# A minibinder on the exposed strand of subtilisin inhibitor 1

The starting design was an 87-residue minibinder that paired two of its strands with an exposed stretch of subtilisin inhibitor 1 from Pentapetalae, with a helix packed alongside. Nothing was assayed: all structures and effects on binding are model predictions.

Target sequence: MAEEPKKLPDLPKESPSSPLPILDWSNPPAGKMSWPELVGVTAEEAERKIKEEKPELNIRIIPPNSMVTMDYRLERVRIFVDASGKVAQEPRLG

Starting binder: QKIRRYFEARKGNEVVGAGALTEDYNPYFAQTDEKNQKILLEIFRKYRKEMSEETIEKIFEEAKKLGLELVDAPEEELKEYHFDDLQ

Backbone model:
């Protein structure tokens, strides 16, 4: 993995000068933040699994060819699906 | 709410992403690979309290320095995207 401050927006660093309200590391979310095991399952199965693990989360199913707001919410999980209705990338908080 | 401008992201000659700004400068972005998405999120977040045409130009300049050239795109190419949670 290549890490550079300008090019790699990887999660490794809490920045005190930037408001990371999306990822507020002064109050990090408890527990699991992503579901890599759900890539390739149906959106219905993924939603069910996430709700079972963390019923408080707001699930948003995002169809192909969608634009989404550029923000981060600790209570939301977006599930991006492909044309066949399968999870296209690992769901994660935000 | 109406879209103020559409744009796309390029790496060299390849279009790797697309986005839009609402009339209130709320940015939307089409799914791109995770690395590009994190880059754009960090840059836009830096200016979110100061959104204006001037800061948008600064955002475009910063993205270009990181290898993601943001350029205006015609509405007809991007208007068919589904905008999640658009008011």
């Amino acid at each position: 993995m290549a890490e550079e401050p300008k090019k790699l927006p990887d999660l490794p660093k809490e920045s005190p000068s930037s408001p990371l309200p999306i990822l507020d590391w002064s109050n990090p979310p408890a527990g699991k933040m992503s579901w890599p095991e759900l890539v390739g399952v149906t959106a219905e199965e993924a939603e069910r699994k996430i709700k079972e693990e963390k019923p408080e989360l707001n699930i948003r199913i995002i169809p192909p060819n969608s634009m989404v707001t550029m923000d981060y919410r600790l209570e939301r999980v977006r599930i991006f699906v492909d044309a066949s209705g399968k999870v296209a990338q690992e769901p994660r908080l935000g | 709410q109406k879209i103020r401008r559409y744009f796309e992201a390029r790496k060299g000659n390849e279009v790797v992403g697309a986005g839009a700004l609402t009339e209130d400068y709320n940015p939307y972005f089409a799914q791109t690979d995770e690395k590009n998405q994190k880059i754009l999120l960090e840059i836009f977040r830096k200016y979110r309290k100061e959104m204006s045409e001037e800061t948008i130009e600064k955002i475009f300049e910063e993205a270009k320095k990181l290898g993601l050239e943001l350029v205006d795109a015609p509405e007809e190419e991007l208007k068919e995207y589904h905008f999640d949670d658009l008011q």

Binder strand 3 made backbone hydrogen bonds from P27 and F29 to target M70 and V68, with Y28 lying against target M67, V68 and T69. Strand 5 paired with target N65 and M67 through H82 and D84. On helix 1, L40, L41 and F44 gathered around target M70, and E34 formed a salt bridge with target R92. Below, residues belong to the binder unless identified as the target's.

## The paired strands and their loops

The first mutant was F29L, at a residue that bonded to the backbone of target V68 and rested on target M70. With this mutation, the complex was predicted to be more stable, and it became the current lead. Leucine kept both contacts, while the binder shifted and Q37 gained a hydrogen bond to target R92. The smaller side chain may have eased crowding around the methionine.

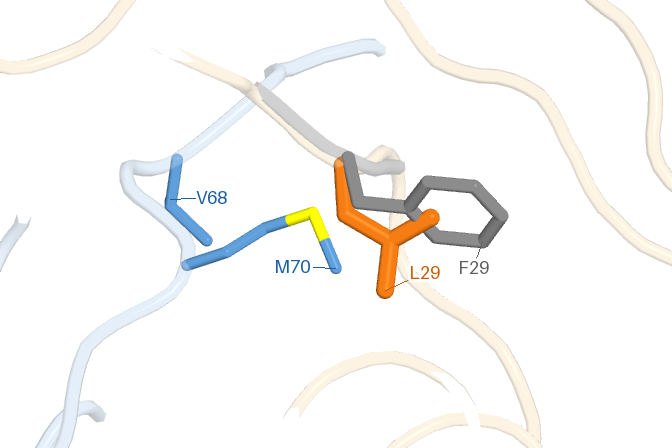
F29L beside target V68 and M70, with the old side chain in gray, the new one in orange and target residues in blue. In every panel, a dashed line is a polar contact in that particular model; the text follows the consensus of the predictions, so the two can differ.

Next came R48E+D84E. Loop residue R48 had no lasting target contact, while D84 formed a salt bridge with target R60 and a backbone bond with target M67. Modelled recognition of the target improved, and both mutations were carried forward. E84 kept those interactions, added a salt bridge to target R78 and packed against target I62 and V68. E48 stayed out of contact, so the longer reach at 84 is the likelier explanation, though it was not tested alone.

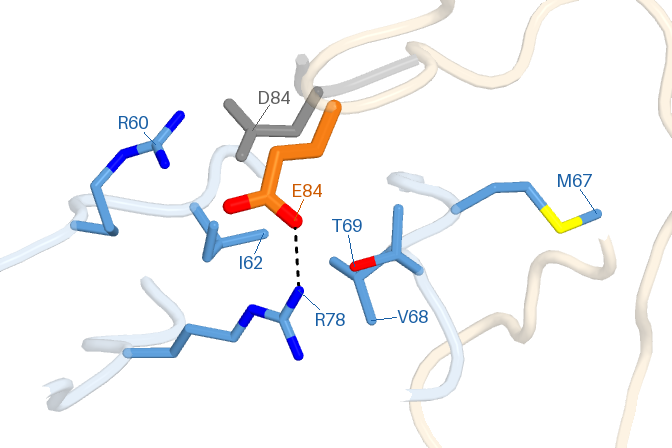
D84E among target R60, I62, M67, V68, T69 and R78.

G19A+D85E changed a strand 2 glycine that grazed target M67 and a loop aspartate that paired with target R60. The prediction was a probable impairment, so the lead stood. A19 still only grazed the methionine, and E85 lost the salt bridge. The binder moved, gaining contacts along the target strand but losing packing on target Q89, R92 and D71, apparently a poor trade.

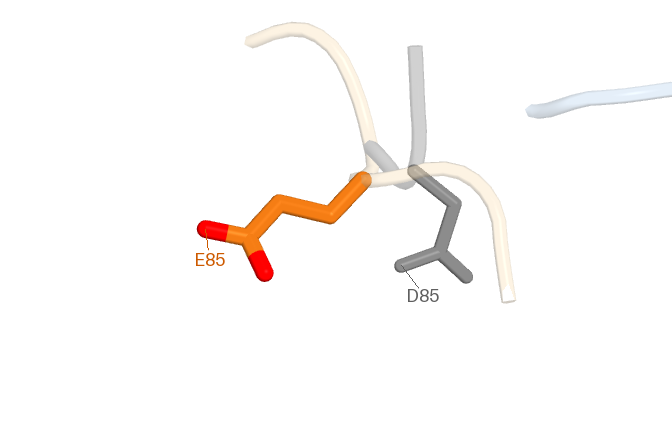
D85E, with no target residue near enough to draw.

T32L+D33S altered the loop before helix 1, where T32 brushed target Q89 and D33 had no regular partner. The computed effect on binding was favorable, and this became the lead. Neither new residue held a target contact, and in the shifted pose Q31 let go of target F80 and Q89. The contacts do not explain the gain.

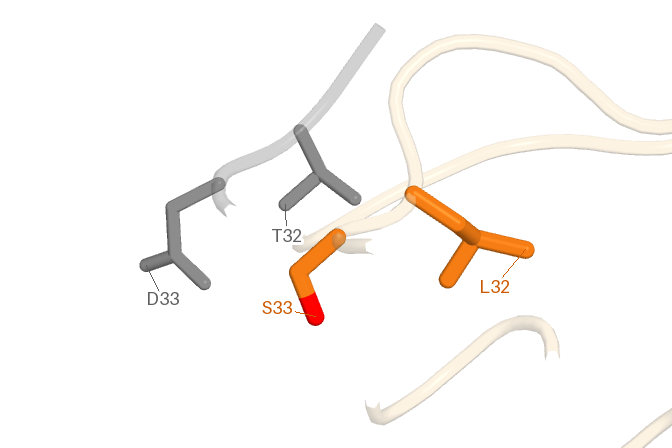
T32L+D33S, with no target residue within drawing range.

## Helix 1 and the surroundings of target M70

Q37D+R45M replaced two helix residues, neither of which touched the target consistently in the current lead. The model expected a less stable complex, and the pair was dropped. The replacements found no steady partners either. The binder shifted so that Q31 returned to target F80 and Q89, but E34 approached target E90, and repulsion between those acids may have contributed.

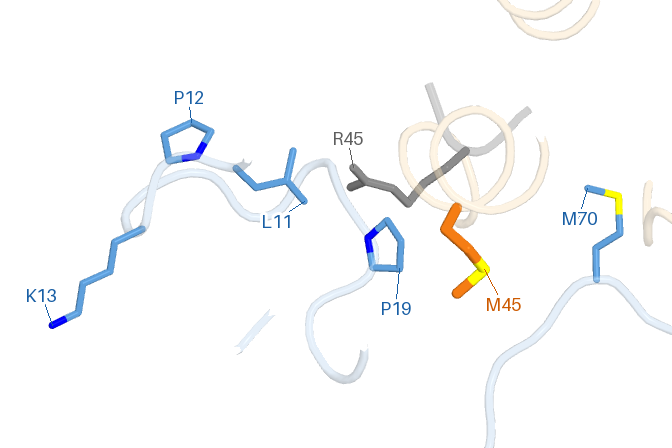
R45M with target L11, P12, K13, P19 and M70.

L41A trimmed a helix leucine that leaned on target M70. Predicted recognition was poorer than in the lead, which kept its leucine. Alanine still reached the methionine, but the pose changed and P27 lost its backbone bond to it. With leucine already at 29, removing more bulk probably left this region too loosely filled.

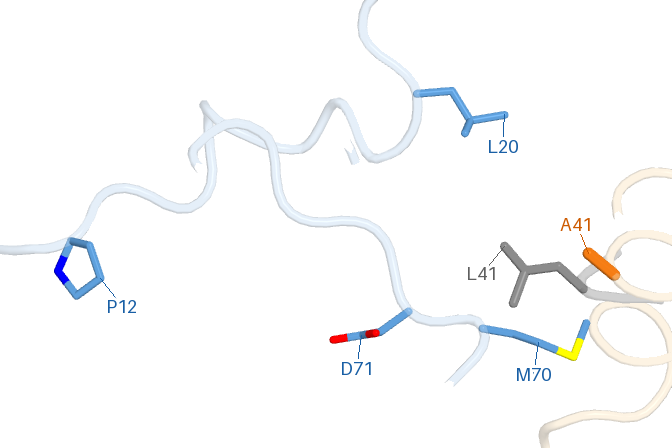
L41A with target P12, L20, M70 and D71.

F44Y+L78E changed the helix phenylalanine against target M70 and a loop leucine against target M67. The computed verdict was a probable impairment, and a large one, so neither was kept. The model could not place this mutant reliably, leaving no new contacts to read. Both mutations put polar groups beside methionines, where burial would be costly, but their effects cannot be separated.

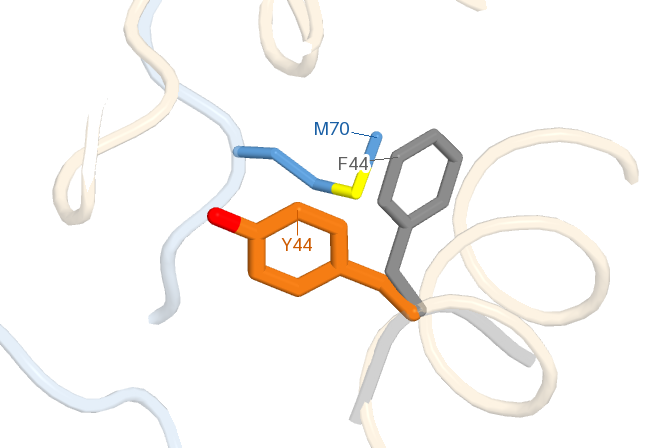
F44Y overlaid on the lead's pose, beside target M70.

L29F+L41A restored the phenylalanine while shortening the helix residue. Both leucines had touched target M70, and L29 also held the backbone bond to target V68. The predicted effect was favorable, making this the new lead. F29 now lay across target V68, T69 and M70, and A41 met target D71. As the binder resettled, L32 reached target M70, Q37 bonded to the backbone of target D71, and E34 exchanged its salt bridge with target R92 for a hydrogen bond to target Y72.

Since L41A alone had been unfavorable, the two positions appear coupled. Phenylalanine with leucine may have overfilled the space, and leucine with alanine underfilled it, whereas phenylalanine with alanine let the helix seat well.

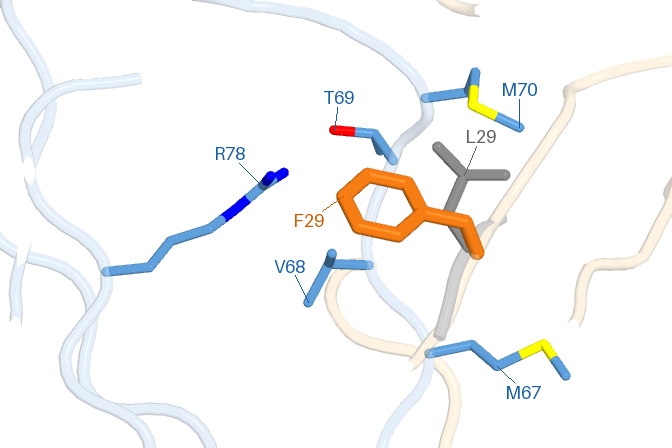
L29F with target M67, V68, T69, M70 and R78.

## Along target N65 to M70

Y81N+E84L replaced a loop tyrosine covering target N65, S66 and M67, and the glutamate that touched target I62 and V68 while pairing with the backbone of target M67. The complex was predicted to be far less stable, and the lead was unchanged. No dependable pose emerged. Losing the tyrosine's broad surface is a plausible cause, although leucine at 84 could also be responsible.

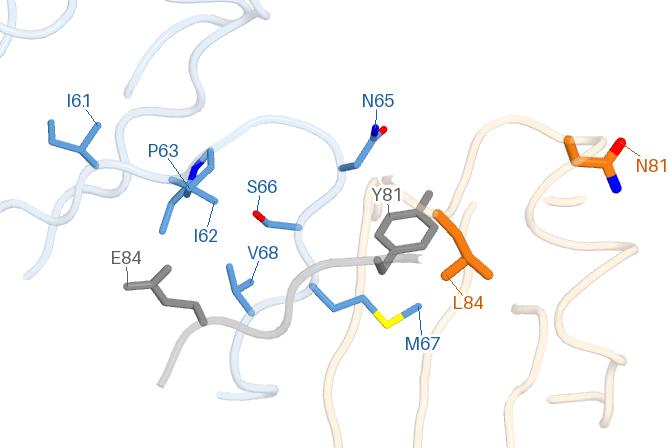
Y81N+E84L overlaid on the lead's pose, near target I62, N65, S66, M67 and V68.

In A20V+Q37A, the original alanine sat against target M67, while the glutamine lay on target Y72 and hydrogen-bonded to target D71 and R92. Modelled recognition was far poorer, and the mutant was set aside. Again the binder had no trustworthy placement. Valine may have crowded the methionine, and alanine could not have supplied the glutamine's side-chain bonds.

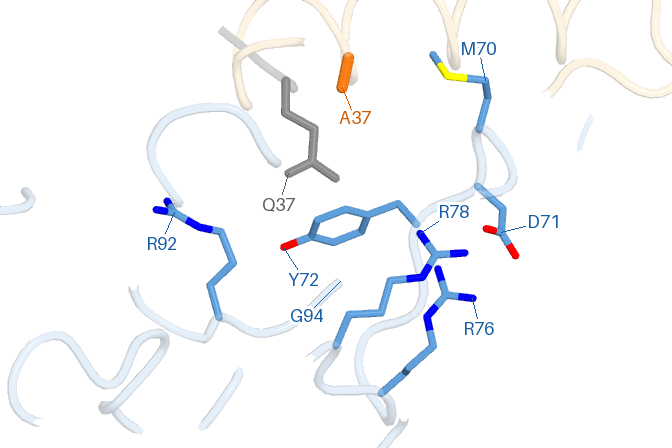
Q37A with nearby target residues including M70, D71, Y72 and R92.

F29T put a small, branched, polar residue in place of the ring spanning target V68, T69 and M70. The model indicated a probable severe impairment, so F29 stayed. Threonine preserved the backbone bond and the methionine contact but lost the other packing. L32 left target M70, Q37 and E34 lost their bonds to target D71 and Y72, and E34 resumed its salt bridge with target R92. The ring's bulk seems to have supported the helix position as well as the strand.

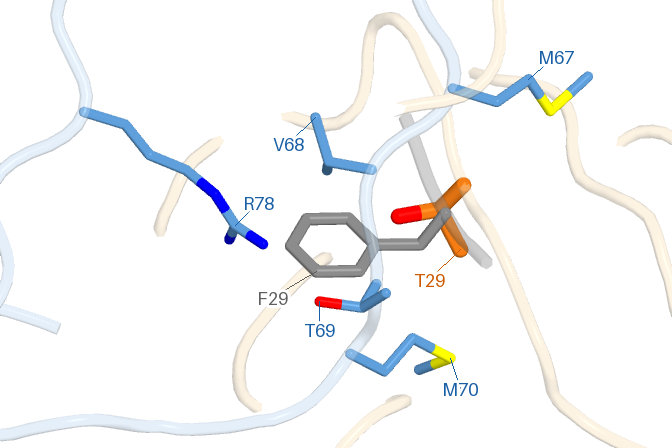
F29T with target M67, V68, T69, M70 and R78.

Y81I+E84Y revisited the tyrosine over target N65 to M67 and the glutamate against target I62 and V68. The computed effect was essentially null, and the lead was retained. I81 still covered target S66 and M67, Y84 kept the backbone bond and touched target P63, and D85 gained a salt bridge to target R78. Hydrophobic cover at 81 and backbone pairing at 84 may suffice, though opposing effects could have cancelled.

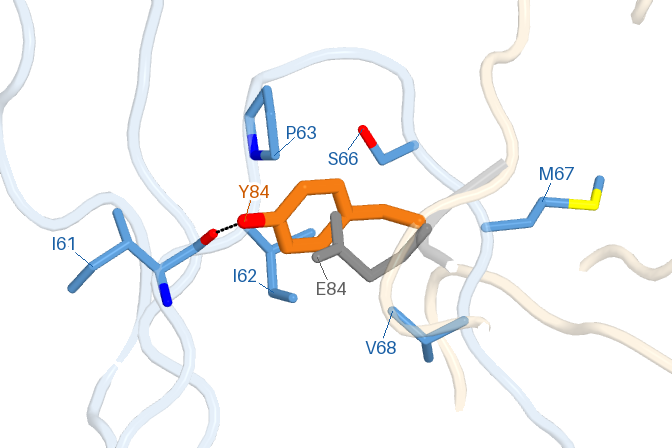
E84Y with target I61, I62, P63, S66, M67 and V68.

## The helix face near target D71 and Y72

K38T shortened a helix lysine lying against target W25 and Y72. The complex was expected to be about as stable as before, and the mutation was not adopted. Threonine stayed on target Y72 and swapped target W25 for I22, apparently an even exchange.

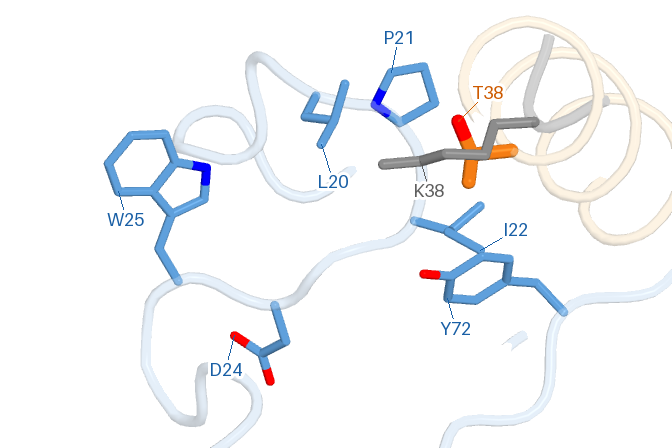
K38T with target residues including I22, W25 and Y72.

Y28F+Q37A removed the hydroxyl from the ring on target M67, V68 and T69, along with the amide that engaged target D71, Y72 and R92. Predicted recognition fell far below that of the lead, which stayed in place. F28 kept the tyrosine's contacts, but A37 merely skimmed target M70. F29 and L32 lost packing, while A41 moved onto target M70 and E34 paired with target R92. The contacts point toward the missing glutamine, though this pair alone cannot establish that.

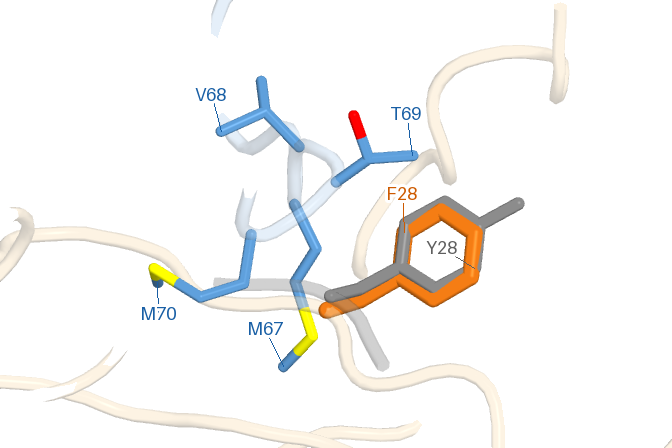
Y28F against target M67, V68, T69 and M70.

K38R+E84D made two charge-preserving swaps, at the lysine on target W25 and Y72 and the glutamate on target I62 and V68. The prediction was a probable improvement, and both entered the lead. R38 touched only target Y72, and D84 retained only its backbone bond to target M67. Arginine's flat guanidinium group can suit an aromatic neighbor, but the contacts offer no clear explanation, and neither mutation can take sole credit.

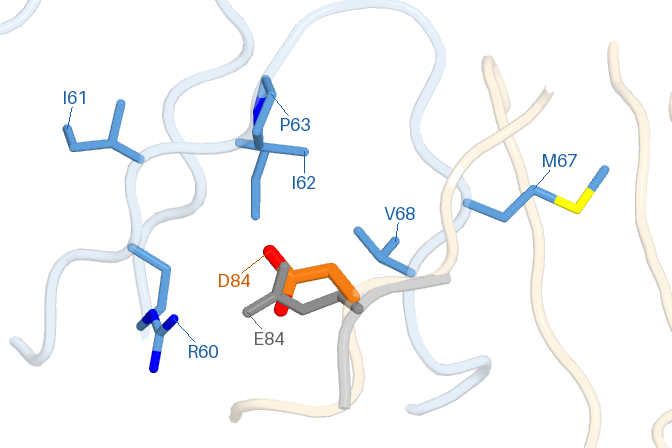
E84D with target R60, I61, I62, P63, M67 and V68.

Q37A was then made alone, at a glutamine that bonded to the backbone of target D71 and rested on target Y72. Its computed effect was strongly unfavorable, and Q37 was kept. Alanine made only glancing contact with target R92, and L32 came off target M70. New contacts from A30 to target M67 and E34 to target R92 did not compensate. This isolated the glutamine's contribution and suggested that its amide anchors the helix.

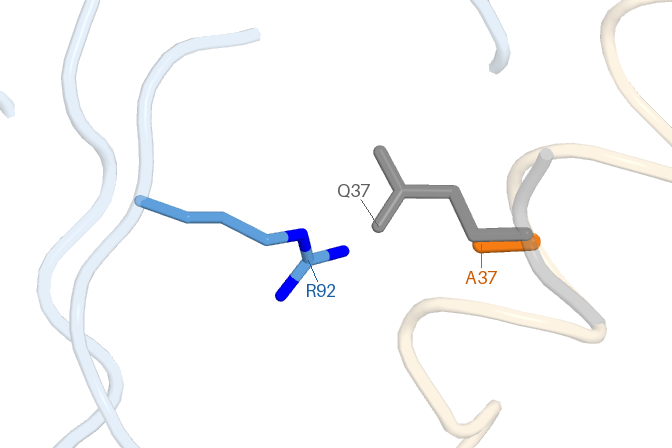
Q37A near target R92.

E34K+E77H reversed the charge of a glutamate that hydrogen-bonded to target Y72 and lay against it and target R92, and also changed a loop residue with no persistent contact. The modelled complex was far less stable, so both were rejected. K34 formed a salt bridge with target E90 but sat near the positive target R92, while H77 remained unengaged. The binder shifted, adding contacts to target M67 and I62 but pulling Q37 and L32 off their partners. Dislodging the helix probably cost more than the new salt bridge returned.

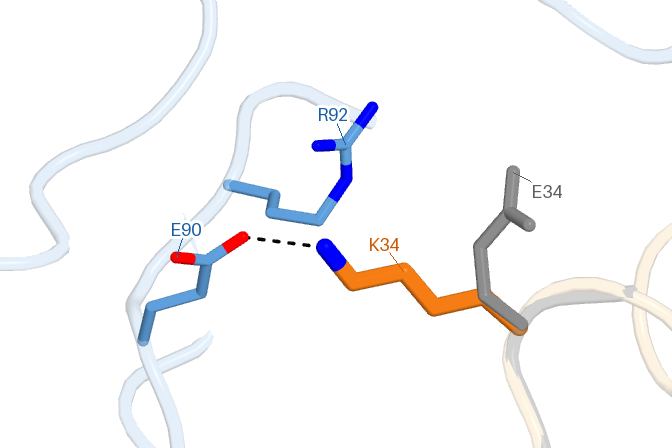
E34K with target E90 and R92.

## The interface as a whole

The best design was the lead produced by K38R+E84D, with predicted binding far better than the start's. It carried T32L+D33S+K38R+L41A+R48E, positions 29 and 84 having returned to their starting residues.

Final binder: QKIRRYFEARKGNEVVGAGALTEDYNPYFAQLSEKNQRILAEIFRKYEKEMSEETIEKIFEEAKKLGLELVDAPEEELKEYHFDDLQ

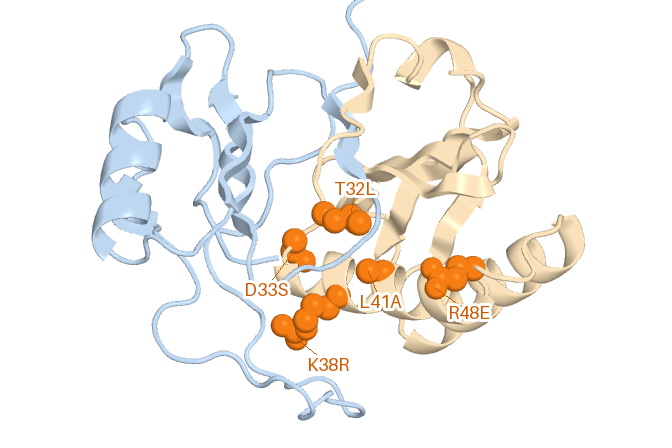
The final complex, with the target in pale blue, the binder in pale orange and side chains that differ from the start as orange spheres.

The predictions favor a binder that pairs its backbone with target N65 to M70, through positions 27, 29, 82 and 84, and covers both methionines with hydrophobic side chains. Here A20, Y28, Y81 and F83 surrounded target M67, while P27, F29, L32, L40 and F44 surrounded target M70. Position 29 did best as a large aromatic with a small residue at 41. On the helix, the model favors glutamine at 37 to bond with the backbone of target D71, accompanied by glutamate at 34 and arginine at 38 against target Y72. Positions 38 and 84 accepted some variety.

The changes to avoid are shrinking 37, putting a small polar residue at 29, and reducing 29 and 41 together. On the weaker evidence of paired mutations, the predictions also disfavor added polarity beside the methionines, extra bulk at 20 and a positive charge at 34. Extra salt bridges were an unreliable guide to predicted binding, so backbone pairing, methionine packing and the glutamine anchor should come first.